The target is a pyridoxamine 5'-phosphate oxidase family protein, or possibly one domain of it. The binding site spans a hydrophobic helix face and nearby strands and loops, and the binder is a 121-residue nanobody.

Target sequence: MKALEFLNKAGVYYLATVDENNQAHVRPLGFVMEYNGKLTFCTSNQKDMFKQLIFNPKVELCCIDQNLNTLRILGEAVFVTSKETQAKALEIMPSLGQMYSVGDGKFEIFSIDKAKVSCCSMSGKKIDAEL

Starting nanobody: QVQLVESGGGVVQPGRSLRLSCAASGFILRILLMGWYRQAPGKQRELVARIIYTRNIINYADSVKGRFTISRDNSKNTMYLQMNSLKPEDTAVYYCAALILTRGRKVEEHWGQGTQVTVSS

In silico complex, binder last:
């Protein structure tokens, strides 16, 4: 099971972050792409999520499919914001253009480094999963 | 209170160099991110270069890659921008910006007042 395929099929996934007071935060996200062999996401540098990721890059991503299998990805956020990555994200999901543009000073791109992927069924059976 | 103070701006001829400095002072536990932004008349503010301190990740705008170098001196809470091979299109007000973890354990965004860089014959 490829993680990117799972995420694209599910359409929505949840990203957990930690703030400067050790408080967990979580939100739904819908954008994902592959960049340089890594799962890659976006945000705005005006959101609390950005400040949290800069403070503590450790994250967990959680996603559920239609069979209630759960994909989890542990890793560290690394910002790779550039004209190239912004343009690629807008090409893959043009609706992001309602909020962002290349070089707007707000649009941030990050990959998950040191990713550890797991997947399990509702009953807790492990399912083979990979990046 | 946290303050960012820019210095090193000025008027120079094309092809010359300037070095900007940004000193952070105040109730700082840790600098998380520092960067340089610029704004030319009639244009939007744009990122020039930044350092994300945790992993020393450096980002440059495409228009300055190979010409500008960002660096830091952690003992002085100071960030530098070495600007080489300056062009008229680099003319702008340059702002220092930072995300700072304060002694009150709050992550705050701070901006400097800006320093003018003018590249002209």

Numbering is sequential along each chain and follows no antibody scheme. At the outset, binder residues L32 and L33 in CDR1, I52 in CDR2 and L99 in CDR3 cover the target's helical F50, K51, I54 and F55. Binder R50 forms a salt bridge with target E108, while CDR3 reaches the target loop at E20. All structures and binding outcomes here are computed, not measured. Each trial is compared with the baseline, the best design so far.

With the CDR1 substitution L33W, the binder is predicted to grip the target far less well. The leucine rests against target F50 and I54, whereas the tryptophan variant cannot be placed reliably on the target. Both side chains are hydrophobic, so the likely difficulty is fitting a broad indole ring into a space that suits leucine.

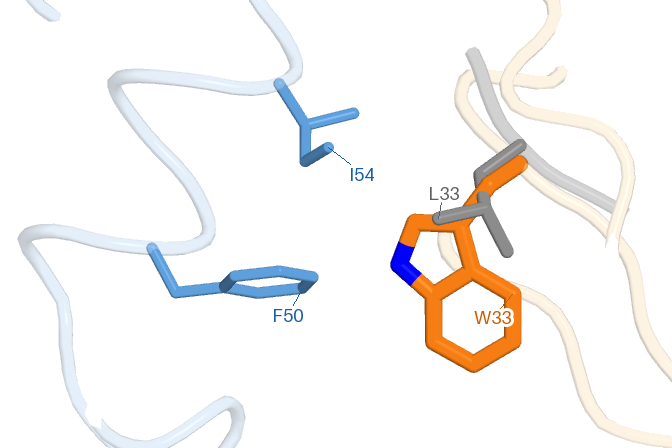
L33W, with the old side chain in gray, the new one in orange, and target F50 and I54 in blue. These views use one predicted model apiece and draw its polar contacts as dashes; only those that persist from model to model count as bonds in the text.

What R105D in CDR3 produces is much weaker predicted binding. The arginine donates a hydrogen bond to the backbone of target E20, and with aspartate no dependable binding geometry emerges. Aspartate cannot act as the same donor, and it may also be repelled by the glutamate.

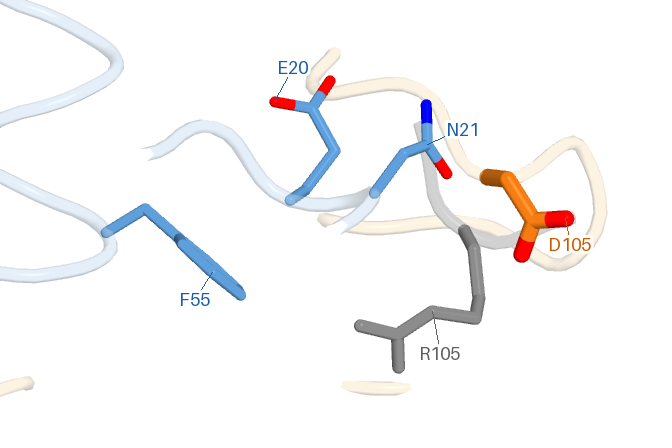
R105D beside target E20, N21 and F55.

Consider R105N at the same position, which is expected to worsen binding. The model again cannot settle on a bound arrangement, although the loss is smaller than with aspartate. A neutral amide avoids charge repulsion, but probably lacks the reach or positive charge that suits arginine to target E20.

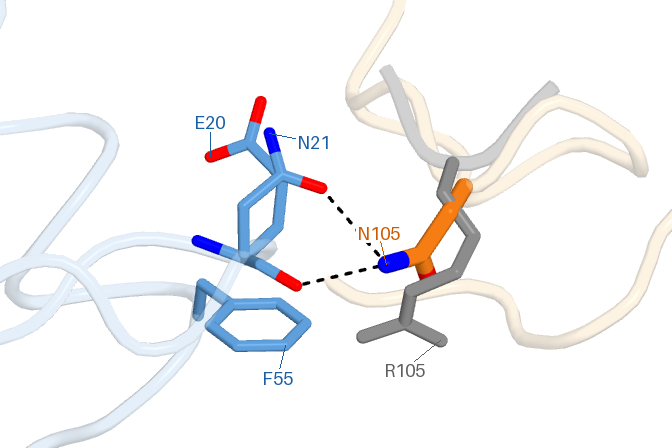
R105N beside target E20, N21 and F55.

When R30L in CDR1 and N59F in CDR2 are introduced together, the modelled complex is far weaker. In the baseline, binder R30 only grazes target F55, and binder N59 brushes target F79 and T81. The variant's placement is uncertain, and such faint original contacts do not explain the loss or show which substitution causes it.

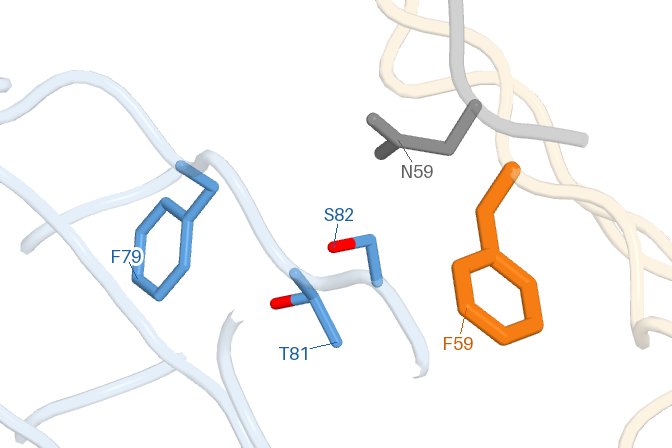
N59F near target F79, T81 and S82.

The pairing of R50G in CDR2 with L99P in CDR3 is evaluated next, and the prediction is strongly unfavorable. Glycine cannot keep the salt bridge to target E108, and proline replaces a leucine lying against target F50, K51 and I54. No trustworthy complex results. Either substitution could also disturb the binder's own shape, since glycine loosens a backbone and proline restricts it.

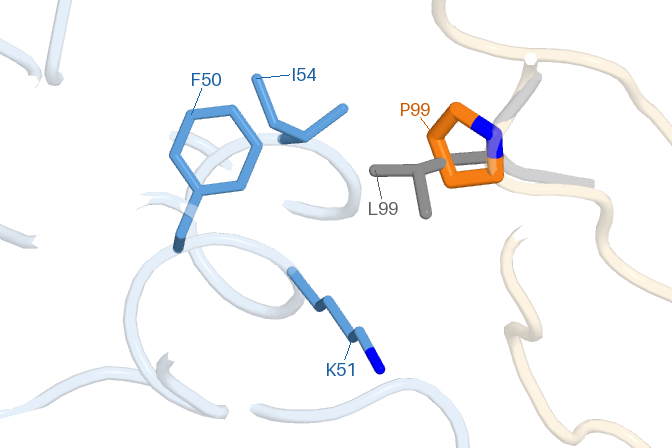
L99P, overlaid on the earlier design's pose, with target F50, K51 and I54.

Introducing R30S and L33S into CDR1 lowers the binder's predicted affinity. The variant has no well-defined position on the target. A small, polar serine seems a poor replacement for the leucine that covers target F50 and I54, though a cost from changing the arginine near target F55 cannot be excluded. The starting design remains the baseline.

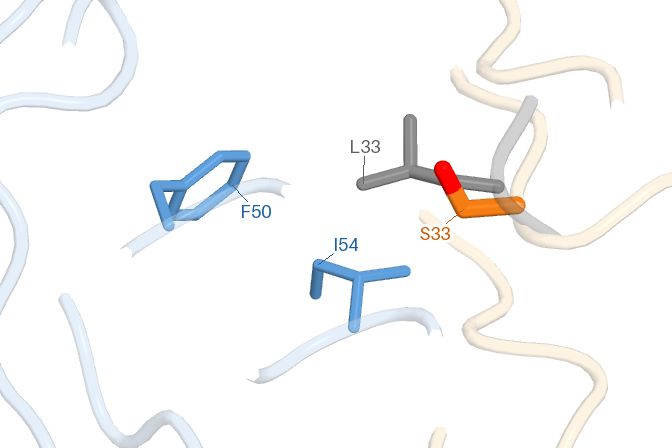
L33S beside target F50 and I54.

With L29K in CDR1 and N59Q in CDR2, the binder is predicted to grip the target better. Binder position 29 makes no lasting contact as either leucine or lysine. Glutamine at 59, a methylene longer than asparagine, turns a glancing approach into a hydrogen bond with the backbone of target F79. Elsewhere, binder R55 gains a hydrogen bond to the backbone of target A77 and no longer lies near the like charge of target K114. The glutamine's reach is a plausible explanation, although this trial does not isolate it. Both substitutions enter the baseline.

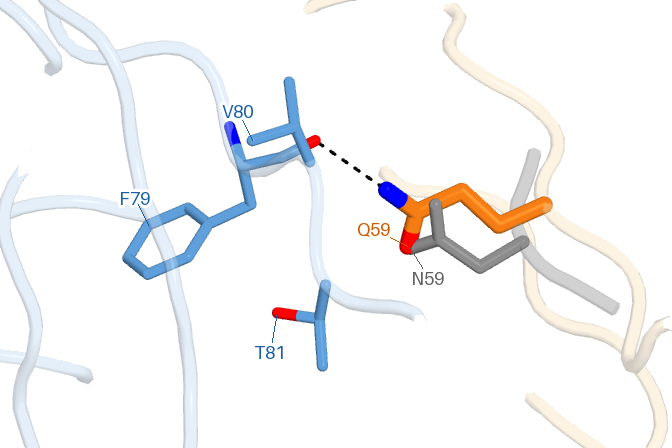
N59Q alongside target F79, V80 and T81.

What V107I and E109D in CDR3 produce is tighter computed binding. The larger isoleucine keeps the valine's packing against target E20 and K51 and extends to F55, though the backbone hydrogen bond to E20 is absent in this model and binder L101 loses touch with target F55. Aspartate at 109 forms a salt bridge with target K51, where glutamate had no consistent partner. A shorter side chain can sometimes place the same charge better. Either change may contribute, and both are carried forward.

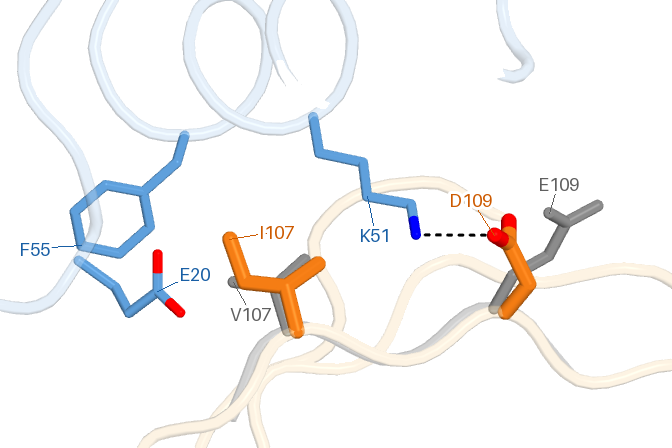
V107I and E109D with target E20, K51 and F55.

Consider the CDR2 pair I52F and Q59V, which is expected to worsen binding greatly. Phenylalanine keeps the contact with target I54 and adds F79, but valine cannot hydrogen-bond to the F79 backbone and merely skims target T81. Binder L33 also loses its packing against target I54, and binder T54 loses a hydrogen bond to that residue's backbone. The ring may be displacing its neighbors, compounding the loss of the glutamine. Neither substitution is kept.

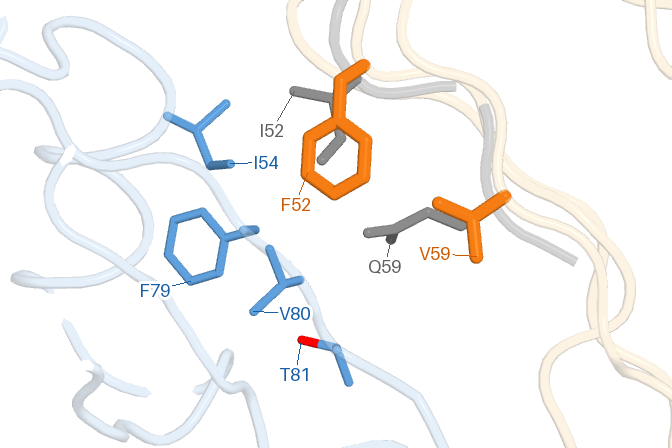
I52F and Q59V with target I54, F79, V80 and T81.

When L99I is introduced into CDR3, the predicted complex is weaker. In the current baseline the leucine meets target K51 and I54, while isoleucine retains only I54. New contacts of binder L32 with target I54, and of binder I52 with target F79, do not make up the difference. Because leucine and isoleucine are isomers, the result points to shape: branching nearer the backbone seems to fit this helix less well.

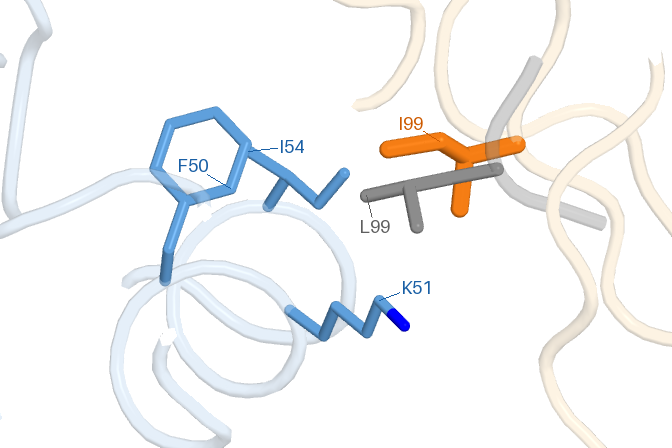
L99I beside target F50, K51 and I54.

For L33M in CDR1 combined with Q59N in CDR2, the computed verdict is strongly unfavorable. Methionine holds on to target F50 but gives up the leucine's contact with I54. Returning to asparagine at binder position 59 removes the hydrogen bond to target F79 and leaves no stable contact. This fits the idea that glutamine's length matters, although the methionine may share the blame.

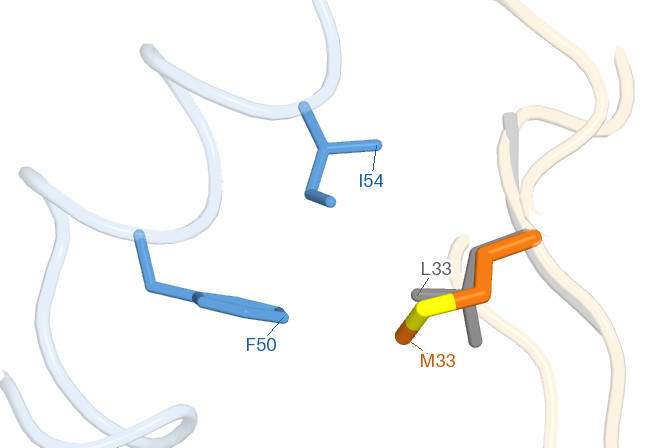
L33M beside target F50 and I54.

Introducing I57Q into CDR2 raises the binder's predicted affinity. The isoleucine makes only marginal contact with target V78 in the baseline, whereas glutamine hydrogen-bonds to the backbone of target F79, as binder Q59 also does. Since this substitution comes alone, the gain can be assigned to it. An accessible strand backbone offers polar groups that an amide can satisfy and a hydrocarbon cannot, which probably explains the preference. Q57 joins the baseline.

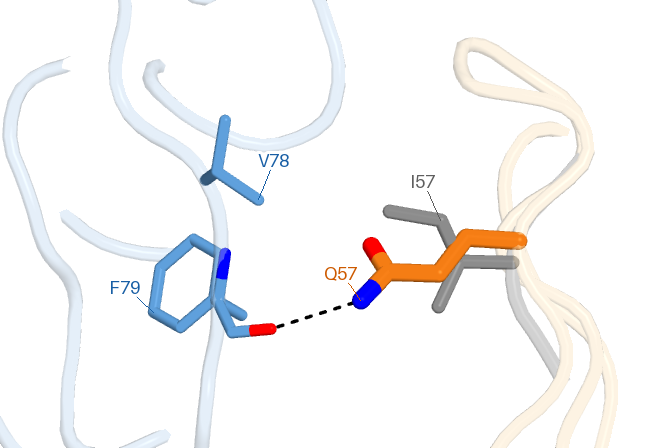
I57Q alongside target V78 and F79.

With R55W in CDR2 and I107K in CDR3, the modelled grip on the target is far worse. Binder R55 by now rests against target P57. Tryptophan keeps that contact, adds target V78 and F79, and hydrogen-bonds to the backbone at target L53 and I54. Lysine at 107 gains a salt bridge with target E20, but loses contact with target F55 and the backbone hydrogen bond to E20, which this baseline has regained. Elsewhere, binder T54 meets target F55, while binder Q44 in the framework parts from target D104. The losses may outweigh the gains, but the contacts do not readily explain so large a decline.

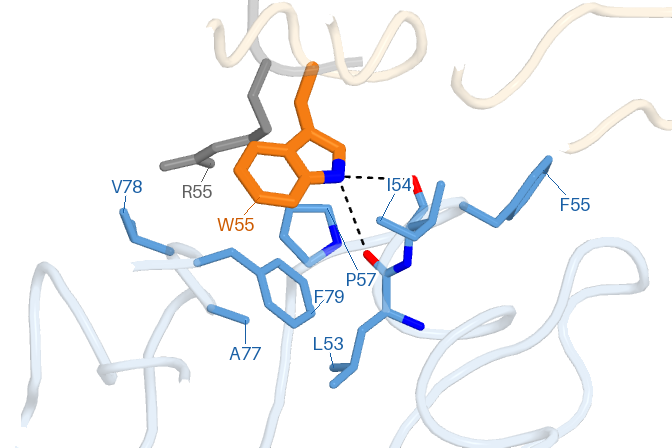
R55W among target L53, I54, P57, V78 and F79.

What L32V in CDR1 and R55K in CDR2 produce is much weaker predicted binding. Valine keeps the contact with target F55 and adds I54, while lysine stays against target P57 and forms a salt bridge with E76. Binder T54 gains contact with target F55 and binder R105 a backbone hydrogen bond to target N21, but binder L99 separates from target I54. That separation may matter, though the cause remains unclear. Even conservative substitutions that add contacts can fare badly.

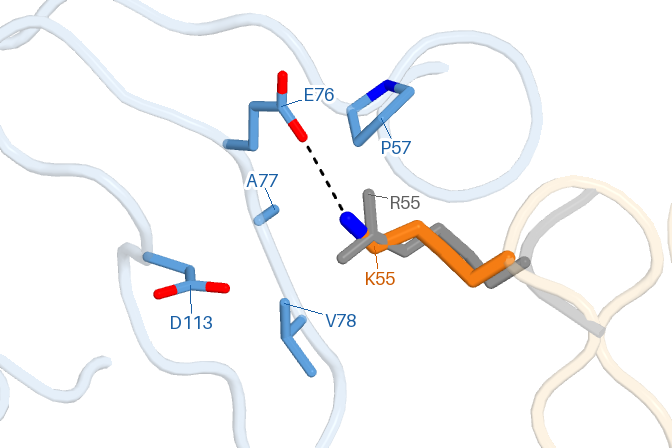
R55K near target P57, E76, V78 and D113.

Consider L33G in CDR1 with I107M in CDR3, a combination expected to worsen binding sharply. Glycine has no side chain to replace the leucine against target F50 and I54. Methionine retains the isoleucine's packing and reaches target Q52 as well, but the backbone hydrogen bond to target E20 disappears. Poorer coverage of the helix is a reasonable suspect, although the two effects cannot be separated.

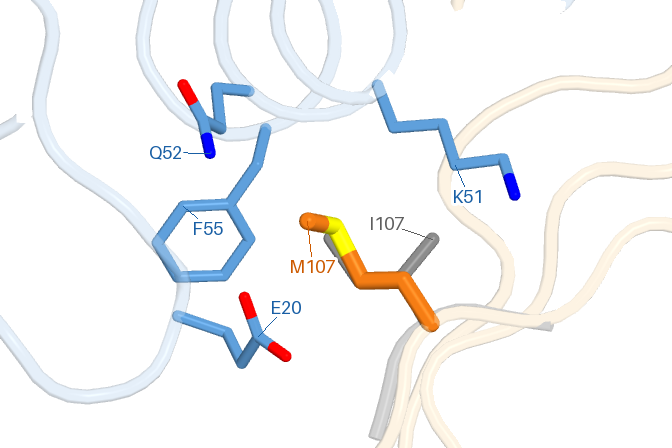
I107M with target E20, K51, Q52 and F55.

When R50W and Q59V are introduced into CDR2, the computed complex is far weaker. Tryptophan lies against target F50 and E108 but has no charge to sustain the arginine's salt bridge. Valine again trades the hydrogen bond to target F79 for a slight touch on T81, and binder Q44 loses its packing against target D104. Both substitutions put hydrophobic groups where polar ones had partners, which probably accounts for the result.

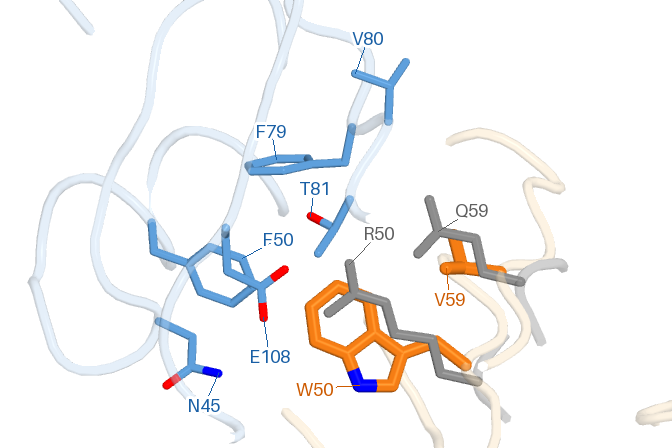
R50W and Q59V with target F50, F79, T81 and E108.

The best design overall is the baseline reached with I57Q, carrying L29K, I57Q, N59Q, V107I and E109D. It is predicted to bind far better than the starting nanobody, and its interface is modelled with confidence.

Final nanobody: QVQLVESGGGVVQPGRSLRLSCAASGFIKRILLMGWYRQAPGKQRELVARIIYTRNQIQYADSVKGRFTISRDNSKNTMYLQMNSLKPEDTAVYYCAALILTRGRKIEDHWGQGTQVTVSS

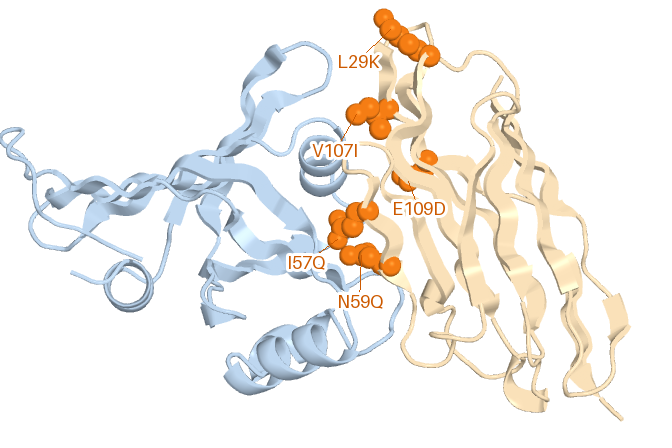
The whole final complex, with the target in pale blue, the binder in pale orange and the side chains that differ from the start as orange spheres.

Against this target, the predictions favor a closely fitted aliphatic patch, formed by binder L32, L33, I52, L99 and I107, over the helix bearing target F50, K51, I54 and F55. Leucine is preferred to tryptophan at binder position 33 and even to isoleucine at 99. Along the neighboring strand, they favor glutamines at binder positions 57 and 59, with amides that reach the backbone of target F79. The evidence is most direct for 57.

Around this center, the favored design pairs binder R50 with target E108, binder D109 with target K51, and binder R105 with the backbone of target E20. It also retains binder R55 and carries K29, which has no demonstrated role. The predictions argue against short acidic or amide side chains at 105 and, less directly, against shrinking 33 or making 50 or 59 hydrophobic. Every variant with a new aromatic ring fares far worse, though most also carry a second substitution. Fit and well-placed polar partners appear to count for more here than added bulk.